This site asks a binder to cover a chemically mixed surface, where a short strand and its neighboring loops and helix place small nonpolar groups beside exposed backbone and charged side chains. Burying the nonpolar parts pays only if the polar ones still find partners or water. The target is an SH3 domain-containing protein from Ideonella sp., and the binder is a 72-residue helical minibinder.

Target sequence: MRKPLTASVLFWVIATLQPAHAAEPDTLTAYEAQLRAGPSADYPAVSLVPAGAKIAVQGCLGDFTWCDIVAEAGRGWLEADNITRSRDGAVVTVRRFGASMGIGTVEFDLLSYWEQHYSDQPWYEERARWARLPWVNRQHWPQFPGQPPIHPQPPPPPPPPKQPAQPLMPKPPRP

Starting binder: GLTEAQSKELIRLILLILQGKATQEQRRQQASYANRLSEEELARFVRQARRELRRQRRRSRRSGGSRSRRRR

In silico complex, binder last:
């Protein structure tokens, strides 16, 4: 009894027929790092990504400090210094060269990002608390190709008014 | 900017990358230097490394013919 190898081979061949034009260079991590649930090391760790891992960049913050990426280990954020591509025979980072690579910018919104990617994580139930943390809503400036910065990095946004002064009571009169 | 020693090391690292001989640590070190450069500065180093690669390839072919061309 012979197996119908022809049908299996044809299916296998069709499944392995990839587009012949994979022109884009691989995007690789430079060092081992935790994938973060947002653009800071203070967000929950999602999974460990090894050095040299292939990743796909979805977009970066406007200051190109952190990028949203897809790895085999999962979806999350890495420092842009950890994200590299080959360019004309040199290895460059997205932190320095991301705008000239045509990598788009994104803003991070915790509630929508976690709902899309992390609804099954134990810390998802705390998303409203996380979204109110002062550092979660940091402002990031876009960087356009060919435009020099107008001044050195903008100062960090002021802290949220976690202590907006209640109107002070008048000082009691002194005797 | 880079010191003269760092510039020589960068050219050496790019050359290893072009030859497909760079380790992961060497790729990381090269990226660290490139991070401190403009695109134009990095492009100059890459062009210099490509010229060096072409010189090495000519010398490798000549080295086979050079040994036979040594005057004795």
């Amino acid at each position: 009894m012979r197996k119908p190898l022809t049908a299996s081979v044809l299916f296998w061949v069709i499944a392995t027929l990839q587009p012949a034009h994979a022109a884009e260079p691989d995007t690789l991590t430079a060092y081992e790092a935790q994938l973060r649930a947002g653009p800071s090391a203070d967000y929950p760790a999602v999974s460990l990504v090894p050095a040299g891992a292939k990743i796909a960049v979805q977009g970066c913050l406007g200051d190109f400090t952190w990028c949203d990426i897809v790895a085999e280990a999962g979806r999350g954020w890495l420092e842009a210094d950890n994200i590299t591509r080959s360019r004309d025979g040199a290895v460059v980072t997205v932190r320095r060269f991301g705008a000239s690579m045509g990598i788009g910018t994104v803003e991070f919104d915790l509630l929508s990002y976690w709902e899309q990617h992390y609804s099954d994580q134990p810390w998802y139930e705390e998303r409203a608390r996380w979204a109110r943390l002062p550092w979660v809503n940091r402002q990031h400036w876009p960087q356009f190709p060919g435009q020099p910065p107008i001044h050195p990095q903008p100062p960090p946004p002021p802290p949220p008014p976690k202590q907006p002064a209640q109107p002070l009571m008048p000082k009691p009169p002194r005797p | 900017g880079l010191t003269e020693a760092q510039s020589k090391e960068l050219i050496r690292l790019i050359l290893l990358i072009l030859q497909g001989k760079a380790t992961q640590e060497q790729r990381r070190q090269q990226a660290s230097y490139a991070n401190r450069l403009s695109e134009e500065e990095l492009a100059r180093f890459v062009r210099q490394a490509r010229r060096e690669l072409r010189r090495q390839r000519r010398r490798s072919r000549r080295s086979g013919g050079s040994r036979s061309r040594r005057r004795r």

All structures and outcomes here come from modelling, and none has been checked by experiment. Each design edits the best binder so far, called the reference, and is compared with it.

## Design 1: position 37

Problem: What does Leu37→Tyr do in the loop between the binder's second and third helices?

Solution: The edit is predicted to be tolerated, and the reference stays. Both residues hydrogen-bond to target Arg96 through their backbone, which any ordinary side chain could allow. The ring adds no contact.

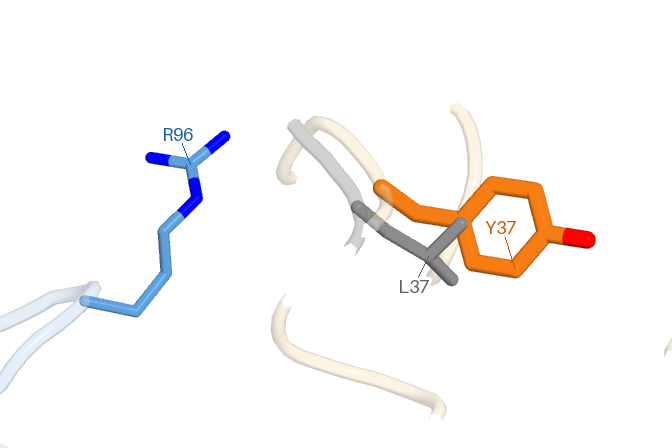
Leu37→Tyr near target Arg96, with the old side chain gray, the new one orange and target residues blue. Dashes in these pictures mark polar contacts in a single prediction; the text goes by what most predictions agree on, which may be fewer bonds.

## Design 2: position 34

Problem: How does Ala34→Leu, a larger side chain in helix 2, fare?

Solution: It ranks far worse, with no reliable bound pose. Ala34 only grazes target Val91, Arg96 and Phe97. Such light contact can look like spare room, but the gap is probably too narrow for leucine.

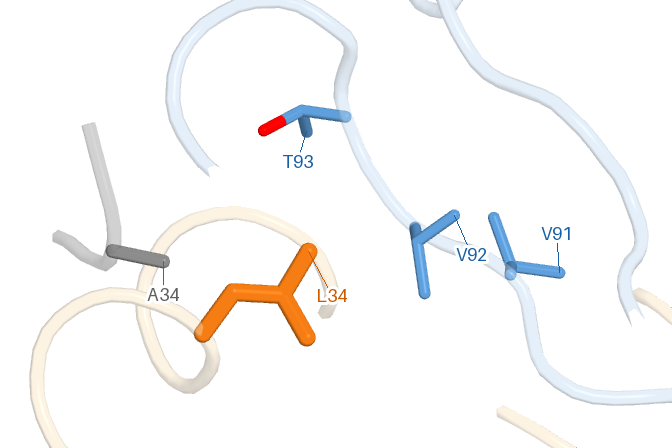
Ala34→Leu beside target Val91, Val92 and Thr93.

## Design 3: position 24

Problem: Gln24→Leu turns a polar side chain in helix 2 nonpolar. Which way does the prediction move?

Solution: Computed binding goes up, making this the reference. Gln24 hydrogen-bonds to the backbone of target Thr29, whereas leucine rests against target Ala51 and Gly52. Covering these small loop residues apparently outweighs a hydrogen bond for which water can compete.

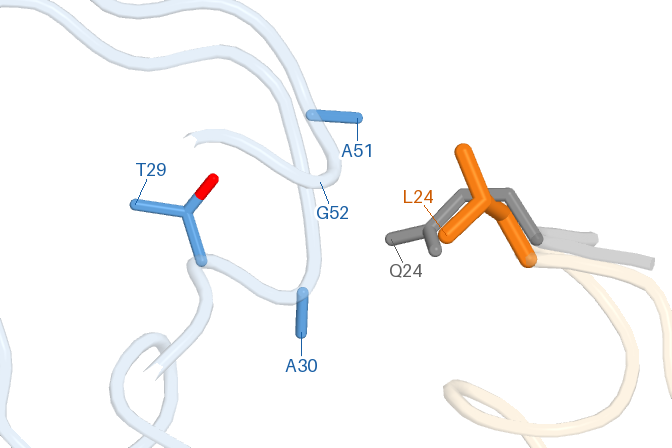
Gln24→Leu with target Thr29, Ala30, Ala51 and Gly52.

## Design 4: position 35

Problem: What follows from Asn35→Asp, which adds negative charge to helix 2 with little change in shape?

Solution: The design ranks better and becomes the reference. Like asparagine, aspartate hydrogen-bonds to target Thr93 and lies against Thr93 and Arg96, but it adds a backbone hydrogen bond to Arg96. Its charge plausibly suits that arginine too, although no salt bridge appears.

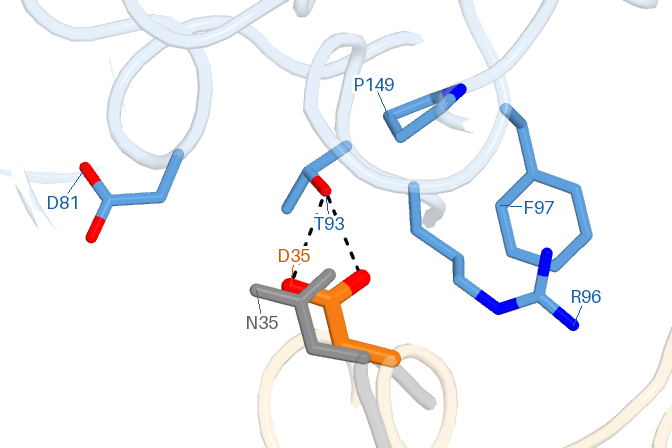
Asn35→Asp among target Asp81, Thr93, Arg96, Phe97 and Pro149.

## Design 5: position 63

Problem: Does Ser63→Thr, far along helix 3, matter?

Solution: Computed binding is essentially unchanged, so serine stays. Neither residue keeps in touch with the target, leaving the extra methyl group nothing to cover.

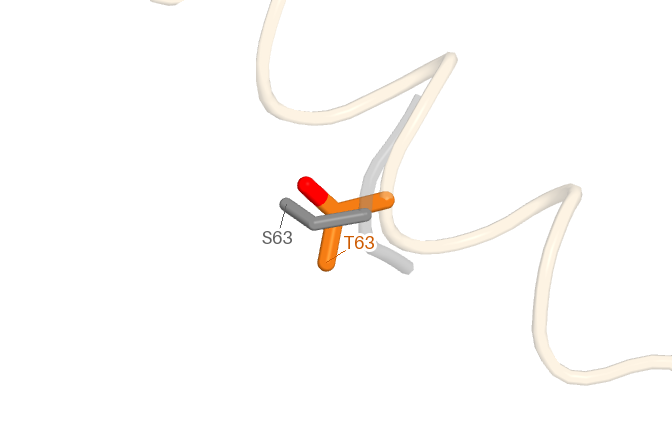
Ser63→Thr, with no target residue close enough to draw.

## Design 6: position 42

Problem: Leu42→Asn puts an amide of similar size into helix 3. What happens?

Solution: The edit is predicted to be severely damaging, and the complex can no longer be modelled with confidence. Leu42 sits against target Ala90. An amide is costly to remove from water, and this nonpolar spot probably offers it no compensating partner.

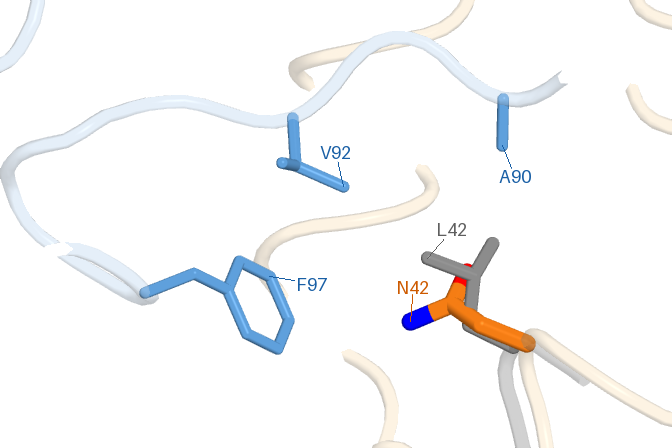
Leu42→Asn near target Ala90, Val92 and Phe97.

## Design 7: positions 27, 30 and 39

Problem: How do Arg27→Pro and Gln30→Ala in helix 2 combine with Glu39→Asp in helix 3?

Solution: Computed binding goes down sharply, and no dependable pose emerges. In the reference, Arg27 leans on target Val91, while Gln30 covers Ala90 and Val91 and hydrogen-bonds to the Val91 backbone. Glu39 forms a salt bridge with target Arg87, touches Phe97 and hydrogen-bonds to Ser100. Proline can disrupt a helix, alanine lacks the amide and aspartate has less reach, but the blame cannot be apportioned.

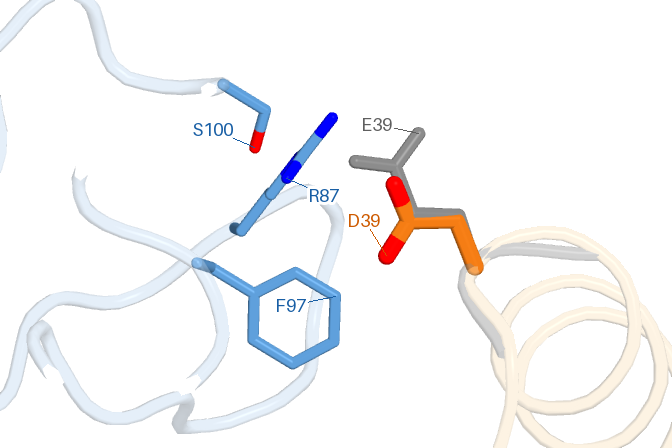
Glu39→Asp laid onto the earlier pose, with target Arg87, Phe97 and Ser100.

## Design 8: positions 17, 27 and 37

Problem: What comes of making Ile17→Leu in helix 1 together with Arg27→Val and Leu37→Val?

Solution: This combination ranks far worse, and its placement on the target is uncertain. Before the edits, Ile17 brushes target Gly89 and Val91, Arg27 lies on Val91, and the Leu37 backbone bonds to Arg96. Valine may be too short at position 27, though no single edit is isolated.

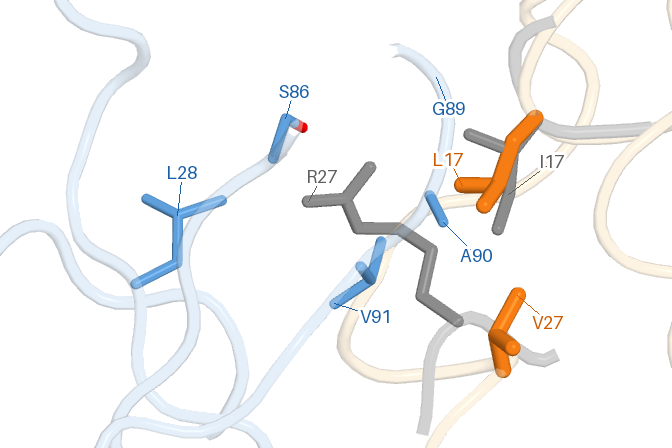
Ile17→Leu and Arg27→Val laid onto the earlier pose, with target Leu28, Ser86, Gly89, Ala90 and Val91.

## Design 9: position 65

Problem: Gly65→Thr adds a side chain late in helix 3. Is there an effect?

Solution: The ranking hardly moves, and the reference is kept. Threonine restricts the backbone more than glycine does, but neither has a lasting target contact here.

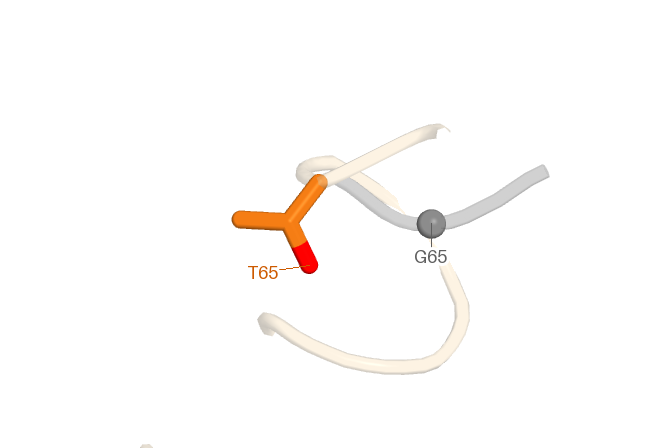
Gly65→Thr, with the old binder laid onto the new pose and no target residue near enough to show.

## Design 10: position 37

Problem: How does Leu37→Phe compare with the reference?

Solution: It ranks worse and is set aside. The backbone hydrogen bond to target Arg96 survives, as it does with tyrosine. The contacts do not explain why these similar rings fare differently.

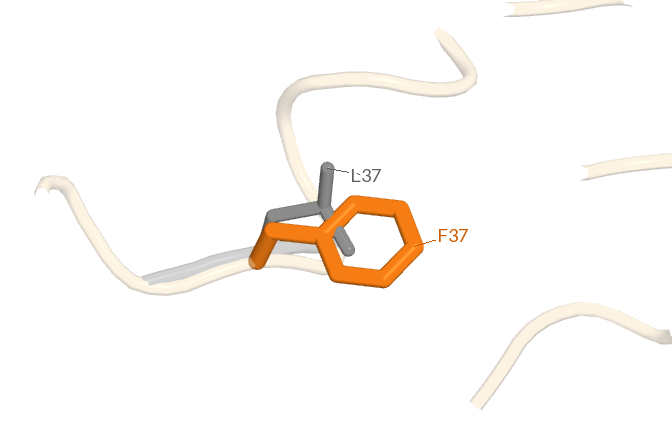
Leu37→Phe, with the old binder laid onto the new pose and no target residue within drawing range.

## Design 11: position 31

Problem: What is the effect of Ala31→Ile in the middle of helix 2?

Solution: Predicted binding falls steeply, leaving no trustworthy pose. Ala31 fits against target Val91. Isoleucine matches that partner's nonpolar chemistry, but its branched bulk probably holds the helix away from the strand, much as leucine may at position 34.

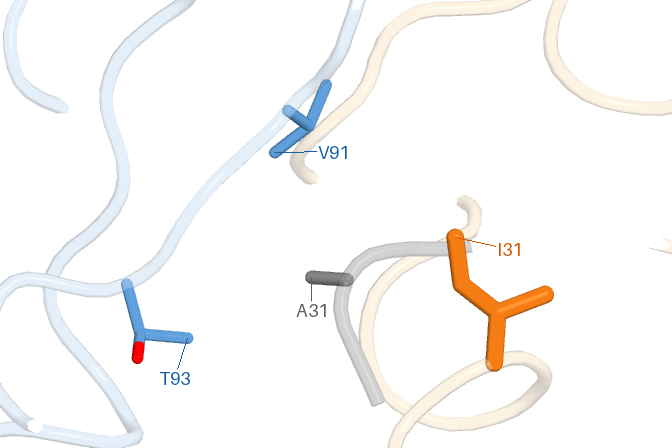
Ala31→Ile laid onto the earlier pose, beside target Val91 and Thr93.

## Design 12: position 37

Problem: Leu37→Arg brings positive charge into the binder's loop. How does it rank?

Solution: Far worse than the reference. Yet the backbone bond to target Arg96 persists, and binder Asp35 even gains a hydrogen bond to the backbone of target Thr93. The contacts cannot account for the loss, so a side chain may matter even where only its backbone meets the target.

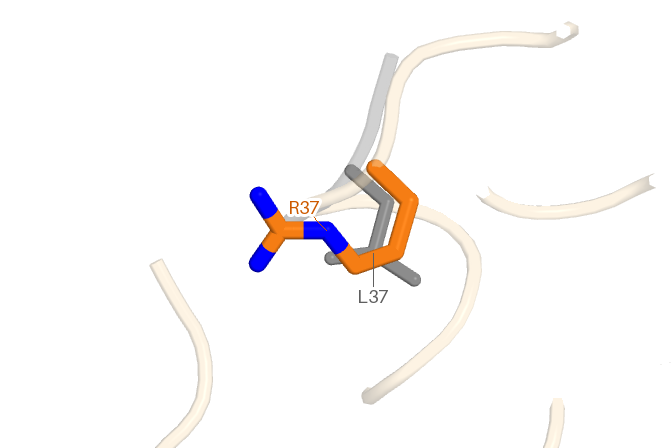
Leu37→Arg, with no target residue close enough to appear.

## Design 13: positions 3, 17 and 46

Problem: What results from Thr3→Ser in the opening loop, Ile17→Thr in helix 1 and Val46→Ile in helix 3?

Solution: Together they are predicted to be advantageous, and all pass into the new reference. Position 3 stays clear of the target. Thr17 settles on target Gly89, which isoleucine only skimmed along with Val91. Ile46 presses on target Asp88 and Ala90, which valine scarcely reached.

Elsewhere, binder Ile14 picks up target Ala90, binder Arg27 reaches target Leu28, and binder Ala31 meets target Val92. Binder Arg28 loses its packing against target Tyr31, as does binder Leu42 against Ala90. A closer fit around the target's Asp88–Gly89 loop is a plausible reason for the gain, but no edit can be credited alone.

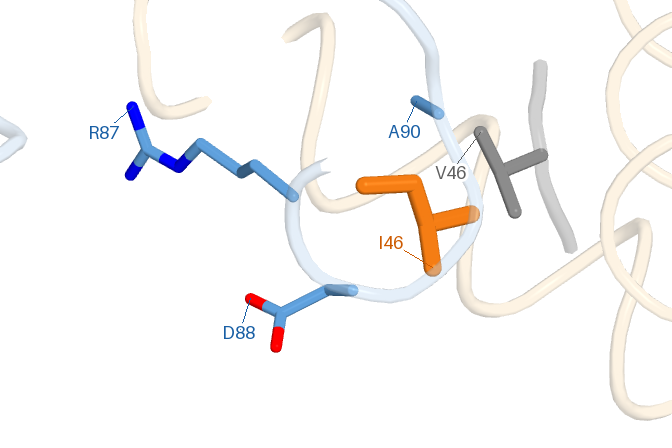
Val46→Ile with target Arg87, Asp88 and Ala90.

## Design 14: position 18

Problem: Where does Leu18→Asn, a polar substitution in helix 1, leave the design?

Solution: Computed binding stays about level, and leucine is retained. Asparagine touches target Gly89 as leucine does and adds a hydrogen bond to its backbone. Meanwhile, binder Arg50 loses its bond to the backbone of target Asp88, so gain and loss may cancel.

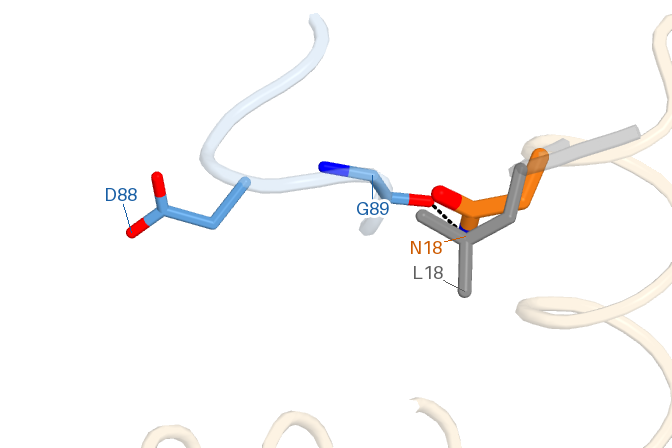
Leu18→Asn beside target Asp88 and Gly89.

## Design 15: position 27

Problem: What does Arg27→Leu do as a single edit in helix 2?

Solution: It is predicted to be highly damaging, with the bound arrangement left unresolved. Arg27 now lies along target Leu28 and Val91 and hydrogen-bonds to Thr84. Leucine offers nonpolar surface without the reach or polar tip. A need for those features would also fit the proline and valine designs, although both carry other edits.

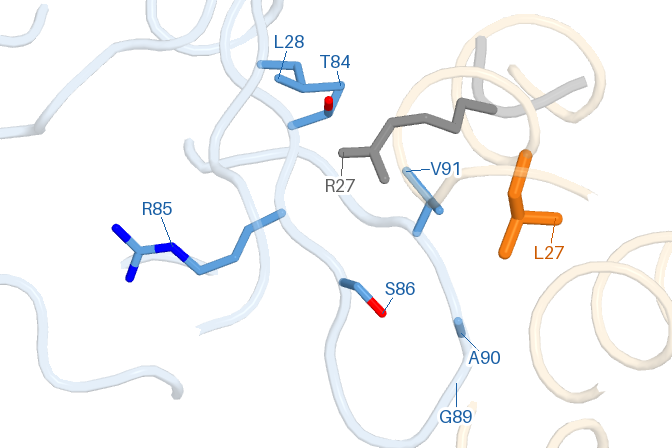
Arg27→Leu laid onto the earlier pose, with target Leu28, Thr84 to Ser86, and Gly89 to Val91.

## Design 16: position 24

Problem: Leu24→Ala keeps this helix 2 position nonpolar but makes it smaller. What is the outcome?

Solution: Computed binding goes down a long way. Leucine's contact with target Ala51 and Gly52 disappears, and binder Arg27 slips off target Leu28. Taken with the glutamine comparison, this suggests that the position needs both length and nonpolar character.

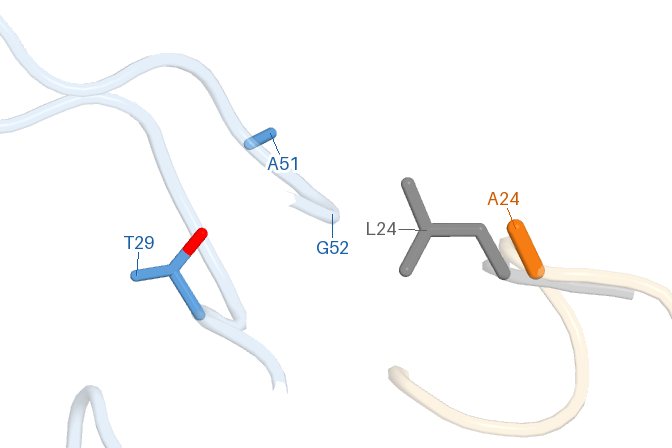
Leu24→Ala near target Thr29, Ala51 and Gly52.

## Design 17: position 39

Problem: How does the design respond to Glu39→Ile, which removes a charge from helix 3?

Solution: It ranks worse. Isoleucine keeps the contact with target Phe97 but gives up the salt bridge to Arg87 and the hydrogen bond to Ser100. Those polar links probably supply what packing alone cannot.

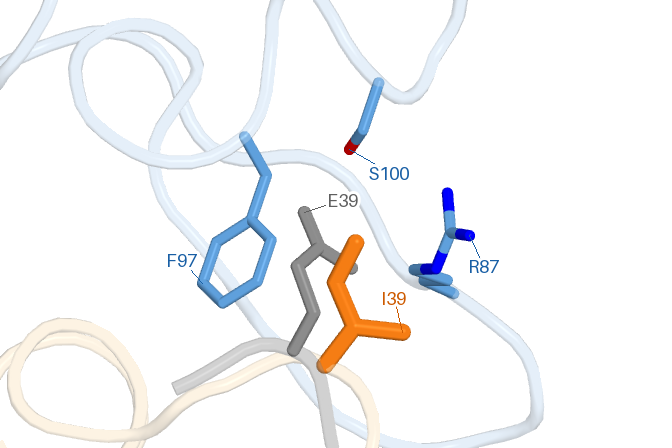
Glu39→Ile among target Arg87, Phe97 and Ser100.

## What this target wants

The best binder is design 13, which carries Thr3→Ser, Ile17→Thr, Gln24→Leu, Asn35→Asp and Val46→Ile. It ranks far better than the start, and its interface is predicted with confidence.

Final binder: GLSEAQSKELIRLILLTLQGKATLEQRRQQASYADRLSEEELARFIRQARRELRRQRRRSRRSGGSRSRRRR

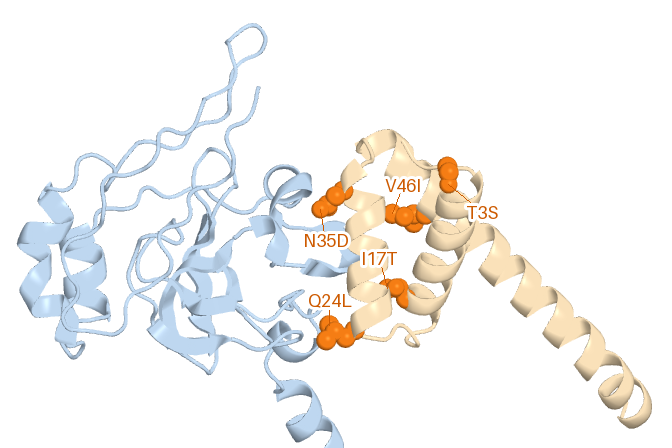
The final complex, with the target pale blue, the binder pale orange and the side chains that differ from the start as orange spheres.

The predictions favor a close fit over the target's stretch from Asp88 to Thr93. Binder positions 31 and 34 do best as small alanines, while Gln30 bonds to the backbone of target Val91. Binder Ile14, Thr17, Leu18, Ile46 and Arg50 surround target Asp88 to Ala90, though their separate contributions are unresolved and position 18 also accepts asparagine.

Around this center, the models prefer leucine at binder position 24 for target Ala51 and Gly52, and leucine at 42 for target Phe97. They favor polar groups with suitable partners: binder Arg27 reaching target Thr84, Asp35 beside target Thr93 and Arg96, and Glu39 meeting target Arg87 and Ser100. Leucine or tyrosine serves at 37, and the edits at 63 and 65 make little difference.

By these predictions, the things to avoid are bulk at 31 or 34, a short side chain at 24, a polar one at 42, nonpolar replacements at 27 or 39, and phenylalanine or especially arginine at 37.